Changing a nanobody against a Burkholderia MoaD/ThiS family protein

The target was a MoaD/ThiS family protein from Burkholderia, a member of a group of small sulfur carriers. Its binding site spanned a partly hydrophobic strand surface, a neighbouring helix and several loops. Nothing here was measured; all structures and outcomes were computed.

Target sequence: MAHLFFAASIQRHIETPEREIDARSVGEAFDTVFGEHPRLRGYILDDQGALRKHLSVFIDGQPIRDRQHLSDELGDASRVYVVQALTGG

Starting nanobody: QVKLQESGGGLVQPGGSLRLSCASSVPLSNFVLLGWYRQAPGKQRELVAGIDDEGKTMYADSVKGRFTISRDDAKNTVFLQMNSLTTEDTAVYYCNAVESTDESSNAYWGQGTQVTVSS

Modelled complex:
Amino acid sequence: MAHLFFAASIQRHIETPEREIDARSVGEAFDTVFGEHPRLRGYILDDQGALRKHLSVFIDGQPIRDRQHLSDELGDASRVYVVQALTGG
Amino acid sequence: QVKLQESGGGLVQPGGSLRLSCASSVPLSNFVLLGWYRQAPGKQRELVAGIDDEGKTMYADSVKGRFTISRDDAKNTVFLQMNSLTTEDTAVYYCNAVESTDESSNAYWGQGTQVTVSS
């Protein structure tokens, strides 16, 4: 089962589930948590279903490759991190 | 160029302790997430511990209560304190840092430090 984490900066603004999820892709994992936390979808995804530009998703320390369709595959031990991008300084 | 350099690995008896260090060539505040991963022979690399830019920590279930990740922003260094080590902790330990800006997301890895737990 993959495990989903959210950065503290996101957790201050919206309830986020940090739990194991039986999912084969990032998109499937997100669909599961959006069913439990409907407000989270608009915070994470834009109107086109793509990851919002101010967010990044990492799988085991590597950025995902598909922000548009969230098709990146997850394994049984995958750790998925949703983080907020730092603004340029 | 971002460089991460691990140190502190070595040979230790079961029940012993080690402290790993990861020195960054840039300020730790450049990163949204820092972490330690490990890879034992024949296994996939797995998360050991992570710490975000606000100090929130996360741990693999197998190390909870025994390992502690921390950061010292003044020294540009991330630490992993490992207590109550067992042979199952034998692995190469890698430091990971990720940055995410409006323009890019990048991941950086150290070259690894060997930890061997053996009697």

Residues are numbered sequentially along each chain, without an antibody numbering scheme. The nanobody's CDR1 lay against target Tyr81, Val83 and Leu86, its CDR2 faced target Ala8 to Arg12, and its CDR3 covered target Ser56 and Phe58. Each mutant was made from, and compared with, the best design so far, called the parent sequence. All changed residues belong to the binder.

The first mutant, E99A, shortened a CDR3 glutamate that only grazed target Phe58. It was predicted to be tolerated, with no gain, and was not kept. Alanine was just as peripheral, suggesting that the charge contributed little.

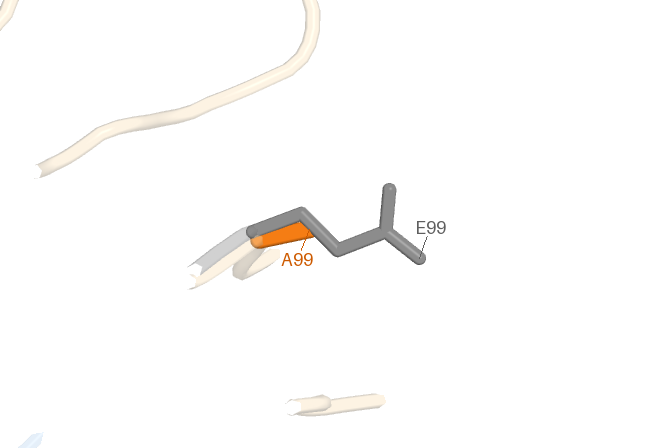
E99A, with no target residue near enough to draw; close-ups show old side chains in gray, new ones in orange and target residues in blue. Each close-up shows one of several predicted models, with close polar atoms joined by dashes; the description keeps to bonds found in a majority of the models.

Y59D replaced a CDR2 tyrosine that had no lasting contact with the target. Predicted binding was about the same, and the parent sequence stayed. The aspartate brushed target Arg79, apparently too lightly for their opposite charges to matter.

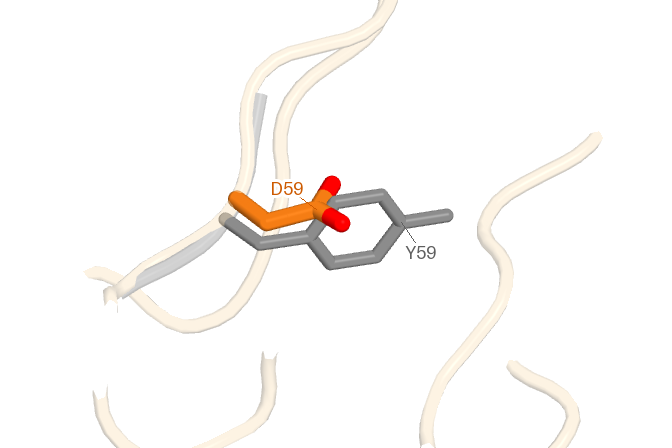
Y59D, with no target residue in drawing range.

Next came D52R, E54D, M58N and D102K together. In CDR2, Asp52 had hydrogen-bonded to the backbone of target Ala8, Glu54 had formed a salt bridge with target Arg12, and Met58 had rested on target Phe5 and Tyr81. Asp102 in CDR3 had skimmed target Leu86 and Thr87. The combination was predicted to be severely damaging, and no reliable complex emerged. Reversing charges, shortening a salt-bridge partner and removing a hydrophobic side chain could all have contributed.

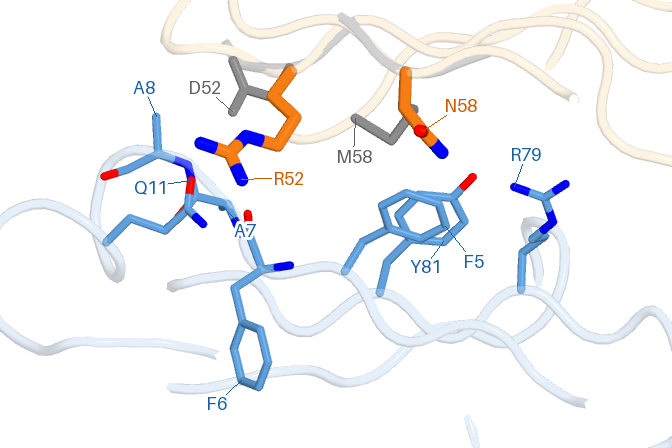
D52R and M58N laid onto the earlier pose, near target Phe5 to Ala8, Gln11, Arg79 and Tyr81.

E54Q neutralized the partner of target Arg12, while V98W enlarged a CDR3 valine lying against target Phe58 and Gly61. Predicted binding was far weaker. The binding mode became uncertain, perhaps through the lost charge, crowding by tryptophan, or both.

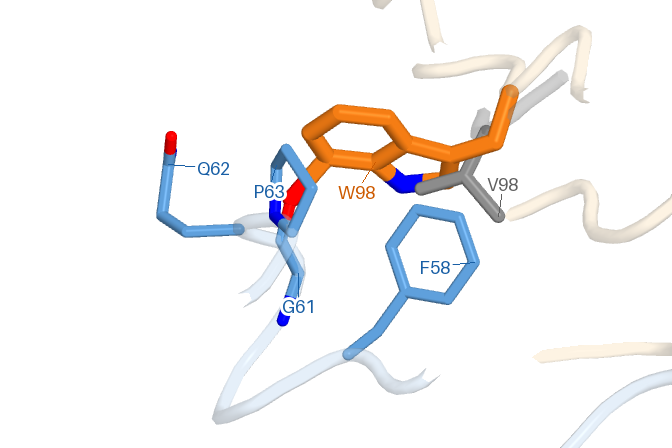
V98W beside target Phe58, Gly61, Gln62 and Pro63.

Another mutant paired K56M with S105Y. Lys56 in CDR2 had hydrogen-bonded to target Gln11 and the Phe6 backbone and formed a salt bridge with target Glu18. Ser105 in CDR3 had hydrogen-bonded to target Ser56 and touched target Phe58. The pair was predicted to weaken binding. Methionine merely lay against target Ala7 and Ala8, while tyrosine leaned on target Ser56 and bonded to the target Lys53 backbone. Binder Asn96 and Ala107 also lost contacts. One new hydrogen bond probably could not repay so many losses.

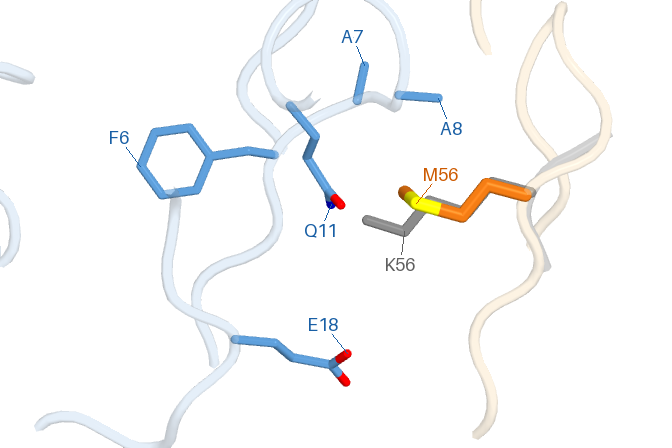
K56M with target Phe6, Ala7, Ala8, Gln11 and Glu18.

E99F put an aromatic ring in place of the glutamate at the fringe of target Phe58. It was predicted to be tolerated but offered no advantage and was dropped. Like alanine, phenylalanine hardly reached the target, so this position probably points away from it.

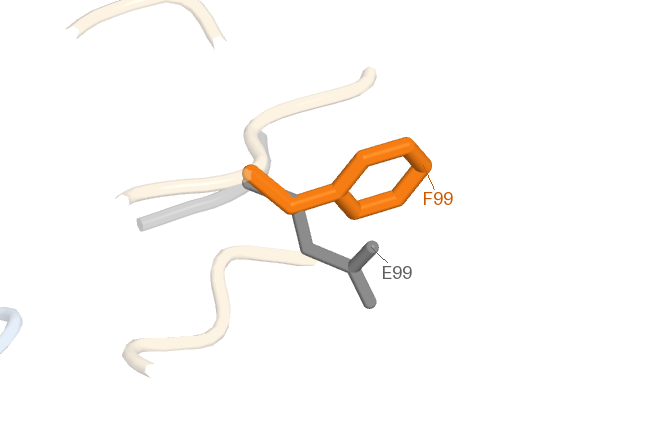
E99F, with no target residue close enough to show.

L33H and A107I changed a CDR1 leucine resting on target Tyr81 and a CDR3 alanine against target Gln62. Together they were predicted to weaken binding greatly, leaving no dependable pose. Histidine may have been too polar for its aromatic neighbour, or isoleucine too bulky for the target loop.

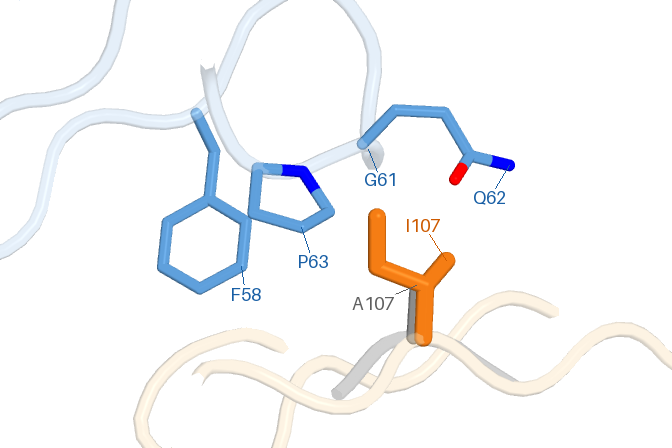
A107I laid onto the earlier pose, with target Phe58, Gly61, Gln62 and Pro63.

D52E lengthened the aspartate that bonded to the target Ala8 backbone. Predicted binding was stronger, and this mutant became the parent sequence. Glutamate kept that bond, touched target Ala7 and added a hydrogen bond to target Tyr81. One extra methylene apparently let the carboxylate bridge two parts of the site. Binder Glu54 slipped off target Ala8 and Ser9 but kept its salt bridge.

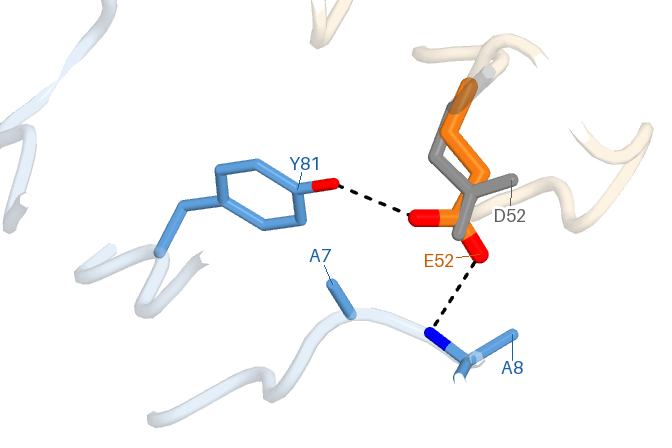
D52E with target Ala7, Ala8 and Tyr81.

Y59F and A107E altered the tyrosine, now just brushing target Arg79, and the alanine against target Gln62. The mutant was predicted to be very damaging and could not be placed with confidence. Since position 59 had accepted aspartate, Glu107 was the likelier cause, bringing bulk and negative charge near the loop carrying target Asp60.

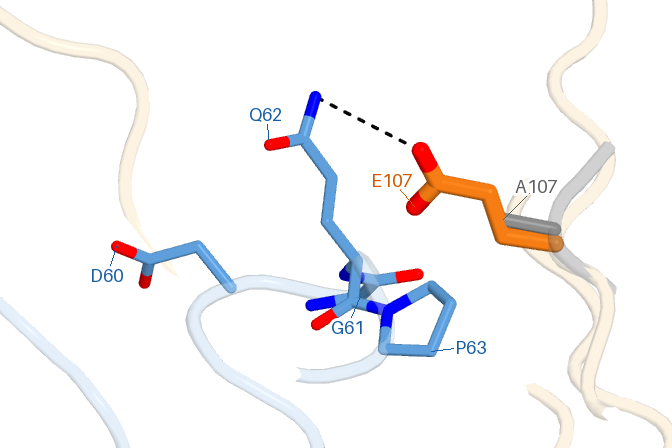
A107E beside target Asp60, Gly61, Gln62 and Pro63.

E54Q was then combined with N96S, changing the partner of target Arg12 and a CDR3 asparagine bonded to the target Gly61 backbone. Binding was predicted to be much weaker. Glutamine only grazed target Ser9 and Arg12, serine made no lasting contact, and binder Lys56 and Met58 lost their links to target Gln11 and Phe5, respectively. Removing polar anchors on both sides of the site probably loosened the whole interface.

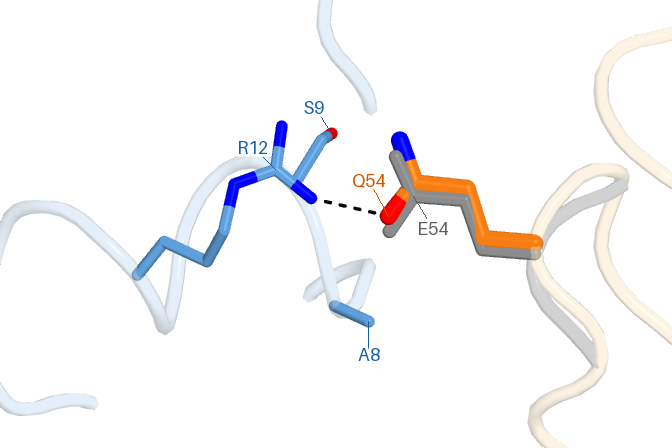
E54Q with target Ala8, Ser9 and Arg12.

A107G removed the methyl group that met target Gln62. This was predicted to weaken binding. Glycine made only glancing contact with target Gly61 and Pro63, suggesting that the methyl filled useful space or steadied the backbone.

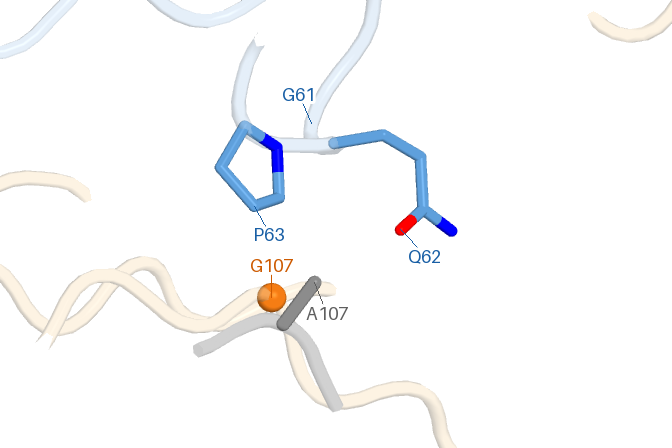
A107G near target Gly61, Gln62 and Pro63.

E52Y, K56V, Y59Q and N96M came as a group. Glu52 had bonded to target Ala8 and Tyr81, Lys56 to target Phe6, Gln11 and Glu18, and Asn96 to target Gly61, while Tyr59 had skimmed target Arg79. The predicted damage was severe, with no trustworthy complex. Trading so many polar anchors for largely hydrophobic side chains was the probable reason.

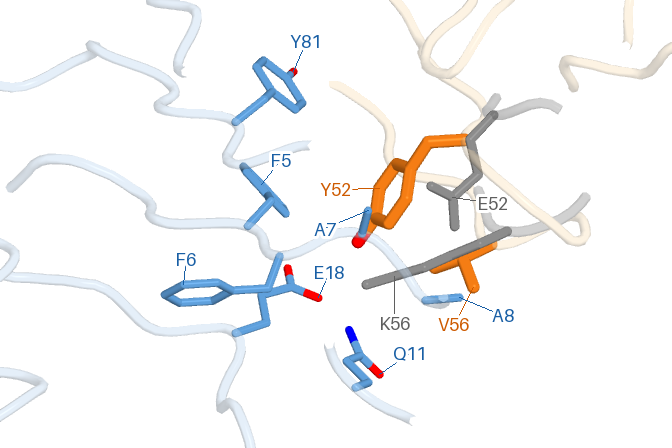
E52Y and K56V with target Phe5 to Ala8, Gln11, Glu18 and Tyr81.

Another mutant carried N30D, Y59E, S100I and T101Q. Asn30 in CDR1 and Thr101 in CDR3 had lightly touched target Leu86, and Tyr59 target Arg79. Ser100 had bonded to target Ser56, lain against target Phe58 and Ala85, and shared a backbone hydrogen bond with target Leu86. Predicted binding fell sharply. Isoleucine met target Ser56 and Val83 to Ala85 but made neither hydrogen bond, and the other new residues had no stable contacts. Despite some gains elsewhere, binder Lys56 and Val98 each lost a contact. The larger side chain at 100 may have pushed the backbones apart.

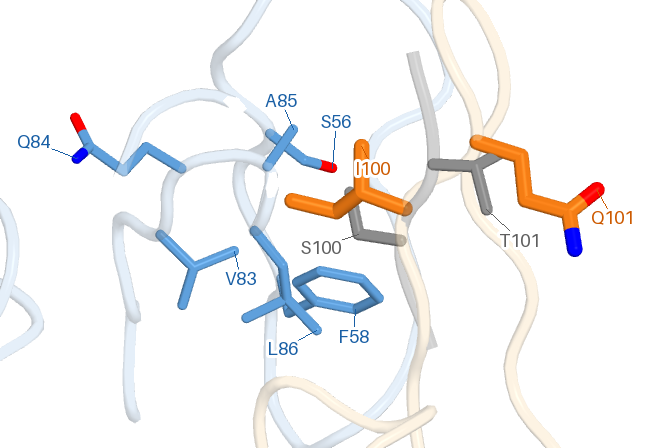
S100I and T101Q with target Ser56, Phe58 and Val83 to Leu86.

M58F and S105I replaced the methionine on target Phe5 and Tyr81 and the serine that bonded to target Ser56 beside Phe58 and Pro63. Predicted binding was weaker. Phenylalanine retained only target Tyr81, and isoleucine kept the nonpolar contacts without the hydrogen bond. Both replacements tried at 105 lost that bond, hinting that it mattered, although neither was tested alone.

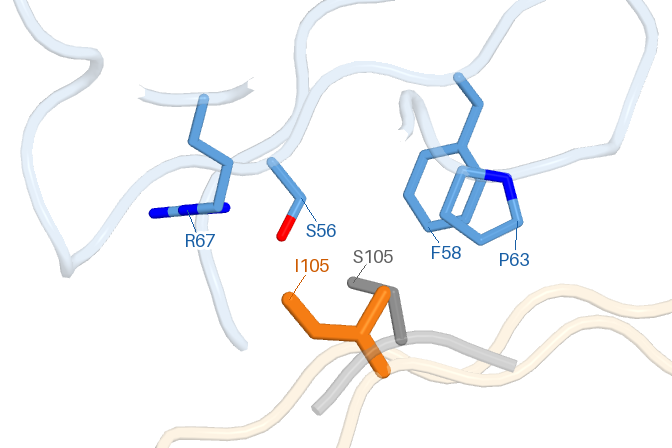
S105I with target Ser56, Phe58, Pro63 and Arg67.

S100T added a methyl to the serine bonded to target Ser56 and Leu86, and D102L replaced an aspartate hovering near target Lys53 and Ala85 to Thr87. The pair was predicted to be tolerated, leaving the parent sequence in place. Threonine preserved serine's contacts and leucine reached target His54. The contacts did not explain why this brought no gain.

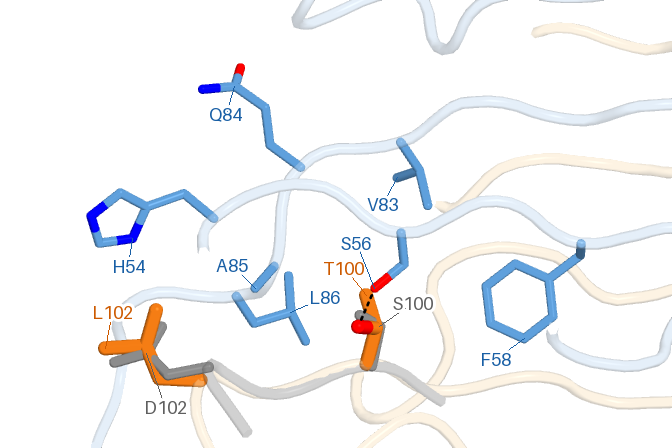
S100T and D102L with target His54, Ser56, Phe58 and Val83 to Leu86.

L33G, E54T, Y59F and D102E changed the leucine on target Tyr81, the partner of target Arg12, and two marginal residues near target Arg79 and Leu86. They were predicted to be highly damaging. The nanobody shifted: Gly33 scarcely reached target Tyr81, Thr54 made no salt bridge, Phe59 was out of contact, and Glu102 lay on target Leu86. Contacts were both gained and lost elsewhere, probably because two supports of the original pose had gone.

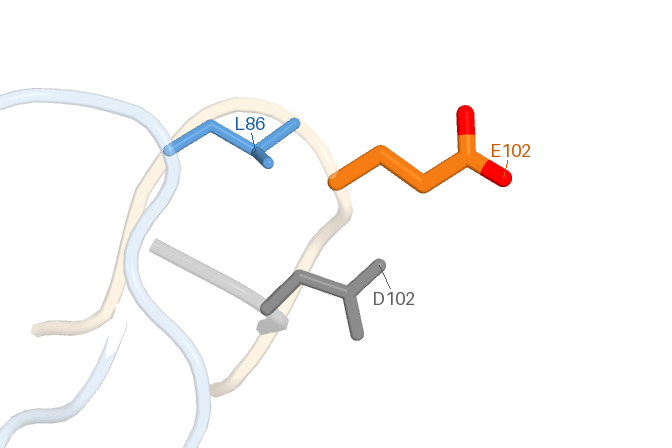
D102E near target Leu86, with the old binder laid onto the new pose.

S100A and D102L removed the hydroxyl bonded to target Ser56 and again replaced the loosely engaged aspartate. This mutant was predicted to be advantageous and became the parent sequence. Alanine kept target Phe58, Ala85 and the backbone bond to target Leu86, while leucine met target His54. Since Leu102 had brought no gain alongside threonine, the difference lay at position 100, where a small side chain seemed to matter more than a hydroxyl. Leucine's own share remained unknown.

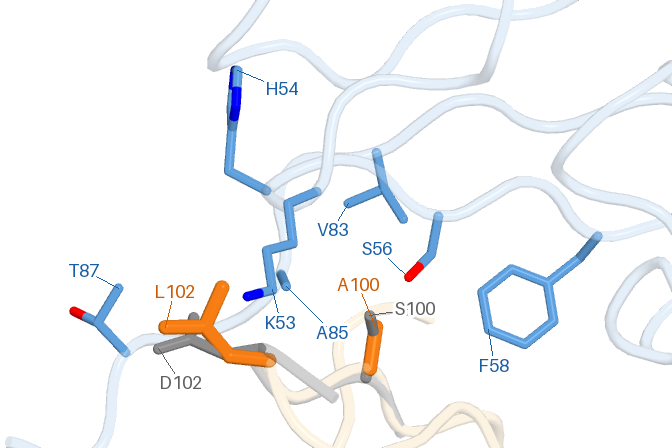
S100A and D102L with target Lys53, His54, Ser56, Phe58, Val83, Ala85 and Thr87.

E52Y and V98I changed the glutamate bridging target Ala8 and Tyr81 and the valine on target Phe58 and Gly61. Predicted binding was far weaker. Isoleucine kept valine's contacts, but tyrosine found no stable partner, and binder Lys56 lost target Phe6 and Ala8. Disruption around position 52 was therefore the likelier cause.

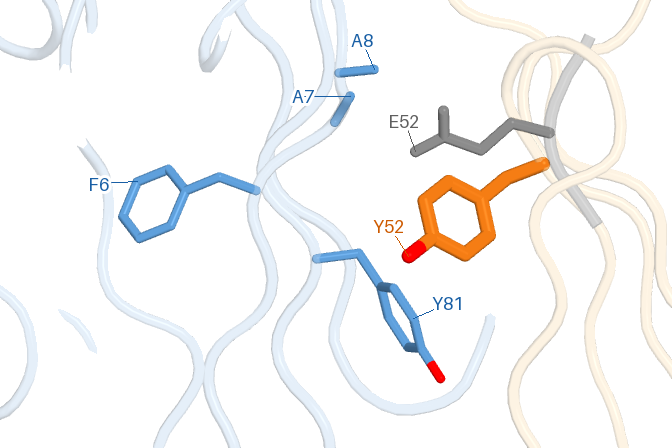
E52Y with target Phe6, Ala7, Ala8 and Tyr81.

D53L, V98L, E99Q and N106D were made together. Asp53 in CDR2 had no lasting contact, Val98 lay on target Phe58 and Gly61, and Glu99 and Asn106 in CDR3 grazed target Phe58. The set was predicted to strengthen binding and was carried forward. Leu53 reached target Leu86, Leu98 kept valine's partners, and the other two stayed peripheral. Binder Met58 lost target Phe5, and binder Ser105 lost target Pro63. The new leucine-to-leucine contact was a plausible source of the gain, though no change was isolated.

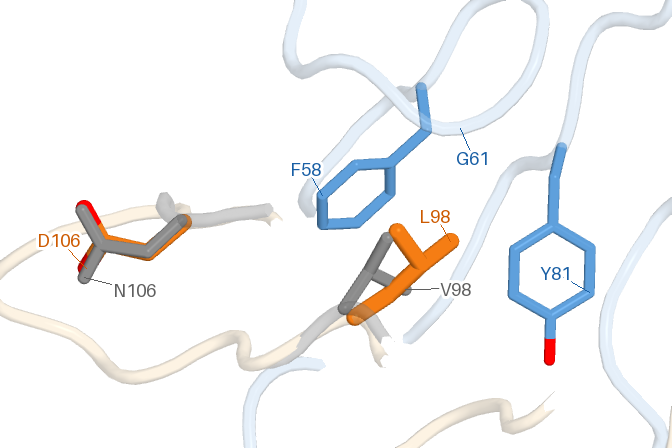
V98L and N106D with target Phe58, Gly61 and Tyr81.

That mutant was the best overall, combining D52E, D53L, V98L, E99Q, S100A, D102L and N106D. Its interface was modelled with confidence, and its predicted binding was far stronger than at the start.

Final nanobody: QVKLQESGGGLVQPGGSLRLSCASSVPLSNFVLLGWYRQAPGKQRELVAGIELEGKTMYADSVKGRFTISRDDAKNTVFLQMNSLTTEDTAVYYCNALQATLESSDAYWGQGTQVTVSS

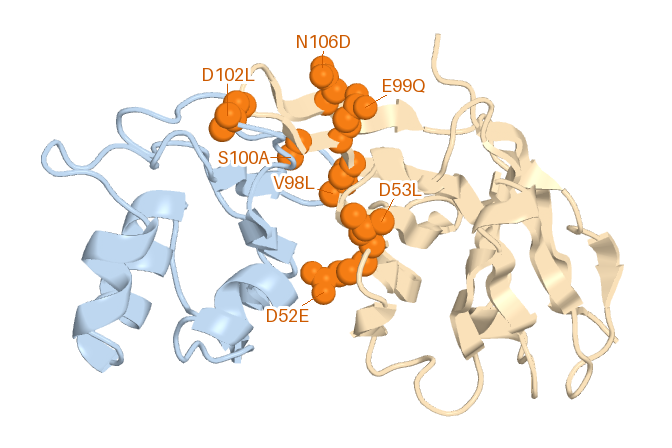
The final complex, with the target in pale blue, the binder in pale orange and side chains that differ from the start as orange spheres.

The predictions favored a polar CDR2 edge, with Glu52 bridging target Ala8 and Tyr81, Glu54 pairing with target Arg12, and Lys56 bonding to target Phe6 and Gln11. They favored aliphatic binder residues at 32, 33, 53 and 98 over target Val83, Tyr81, Leu86 and Phe58, with Leu102 accommodated at target His54. Binder Asn96 and framework Tyr37 held the target Gly61 backbone, and binder Ser105 held target Ser56. Alanine was the preferred residue at 100 and 107, while 59 and 99 accepted changes without benefit. The predictions argued against bulky residues at 52, 100 and 107, glycine at 107, and giving up the polar anchors, although much of that evidence came from combined changes.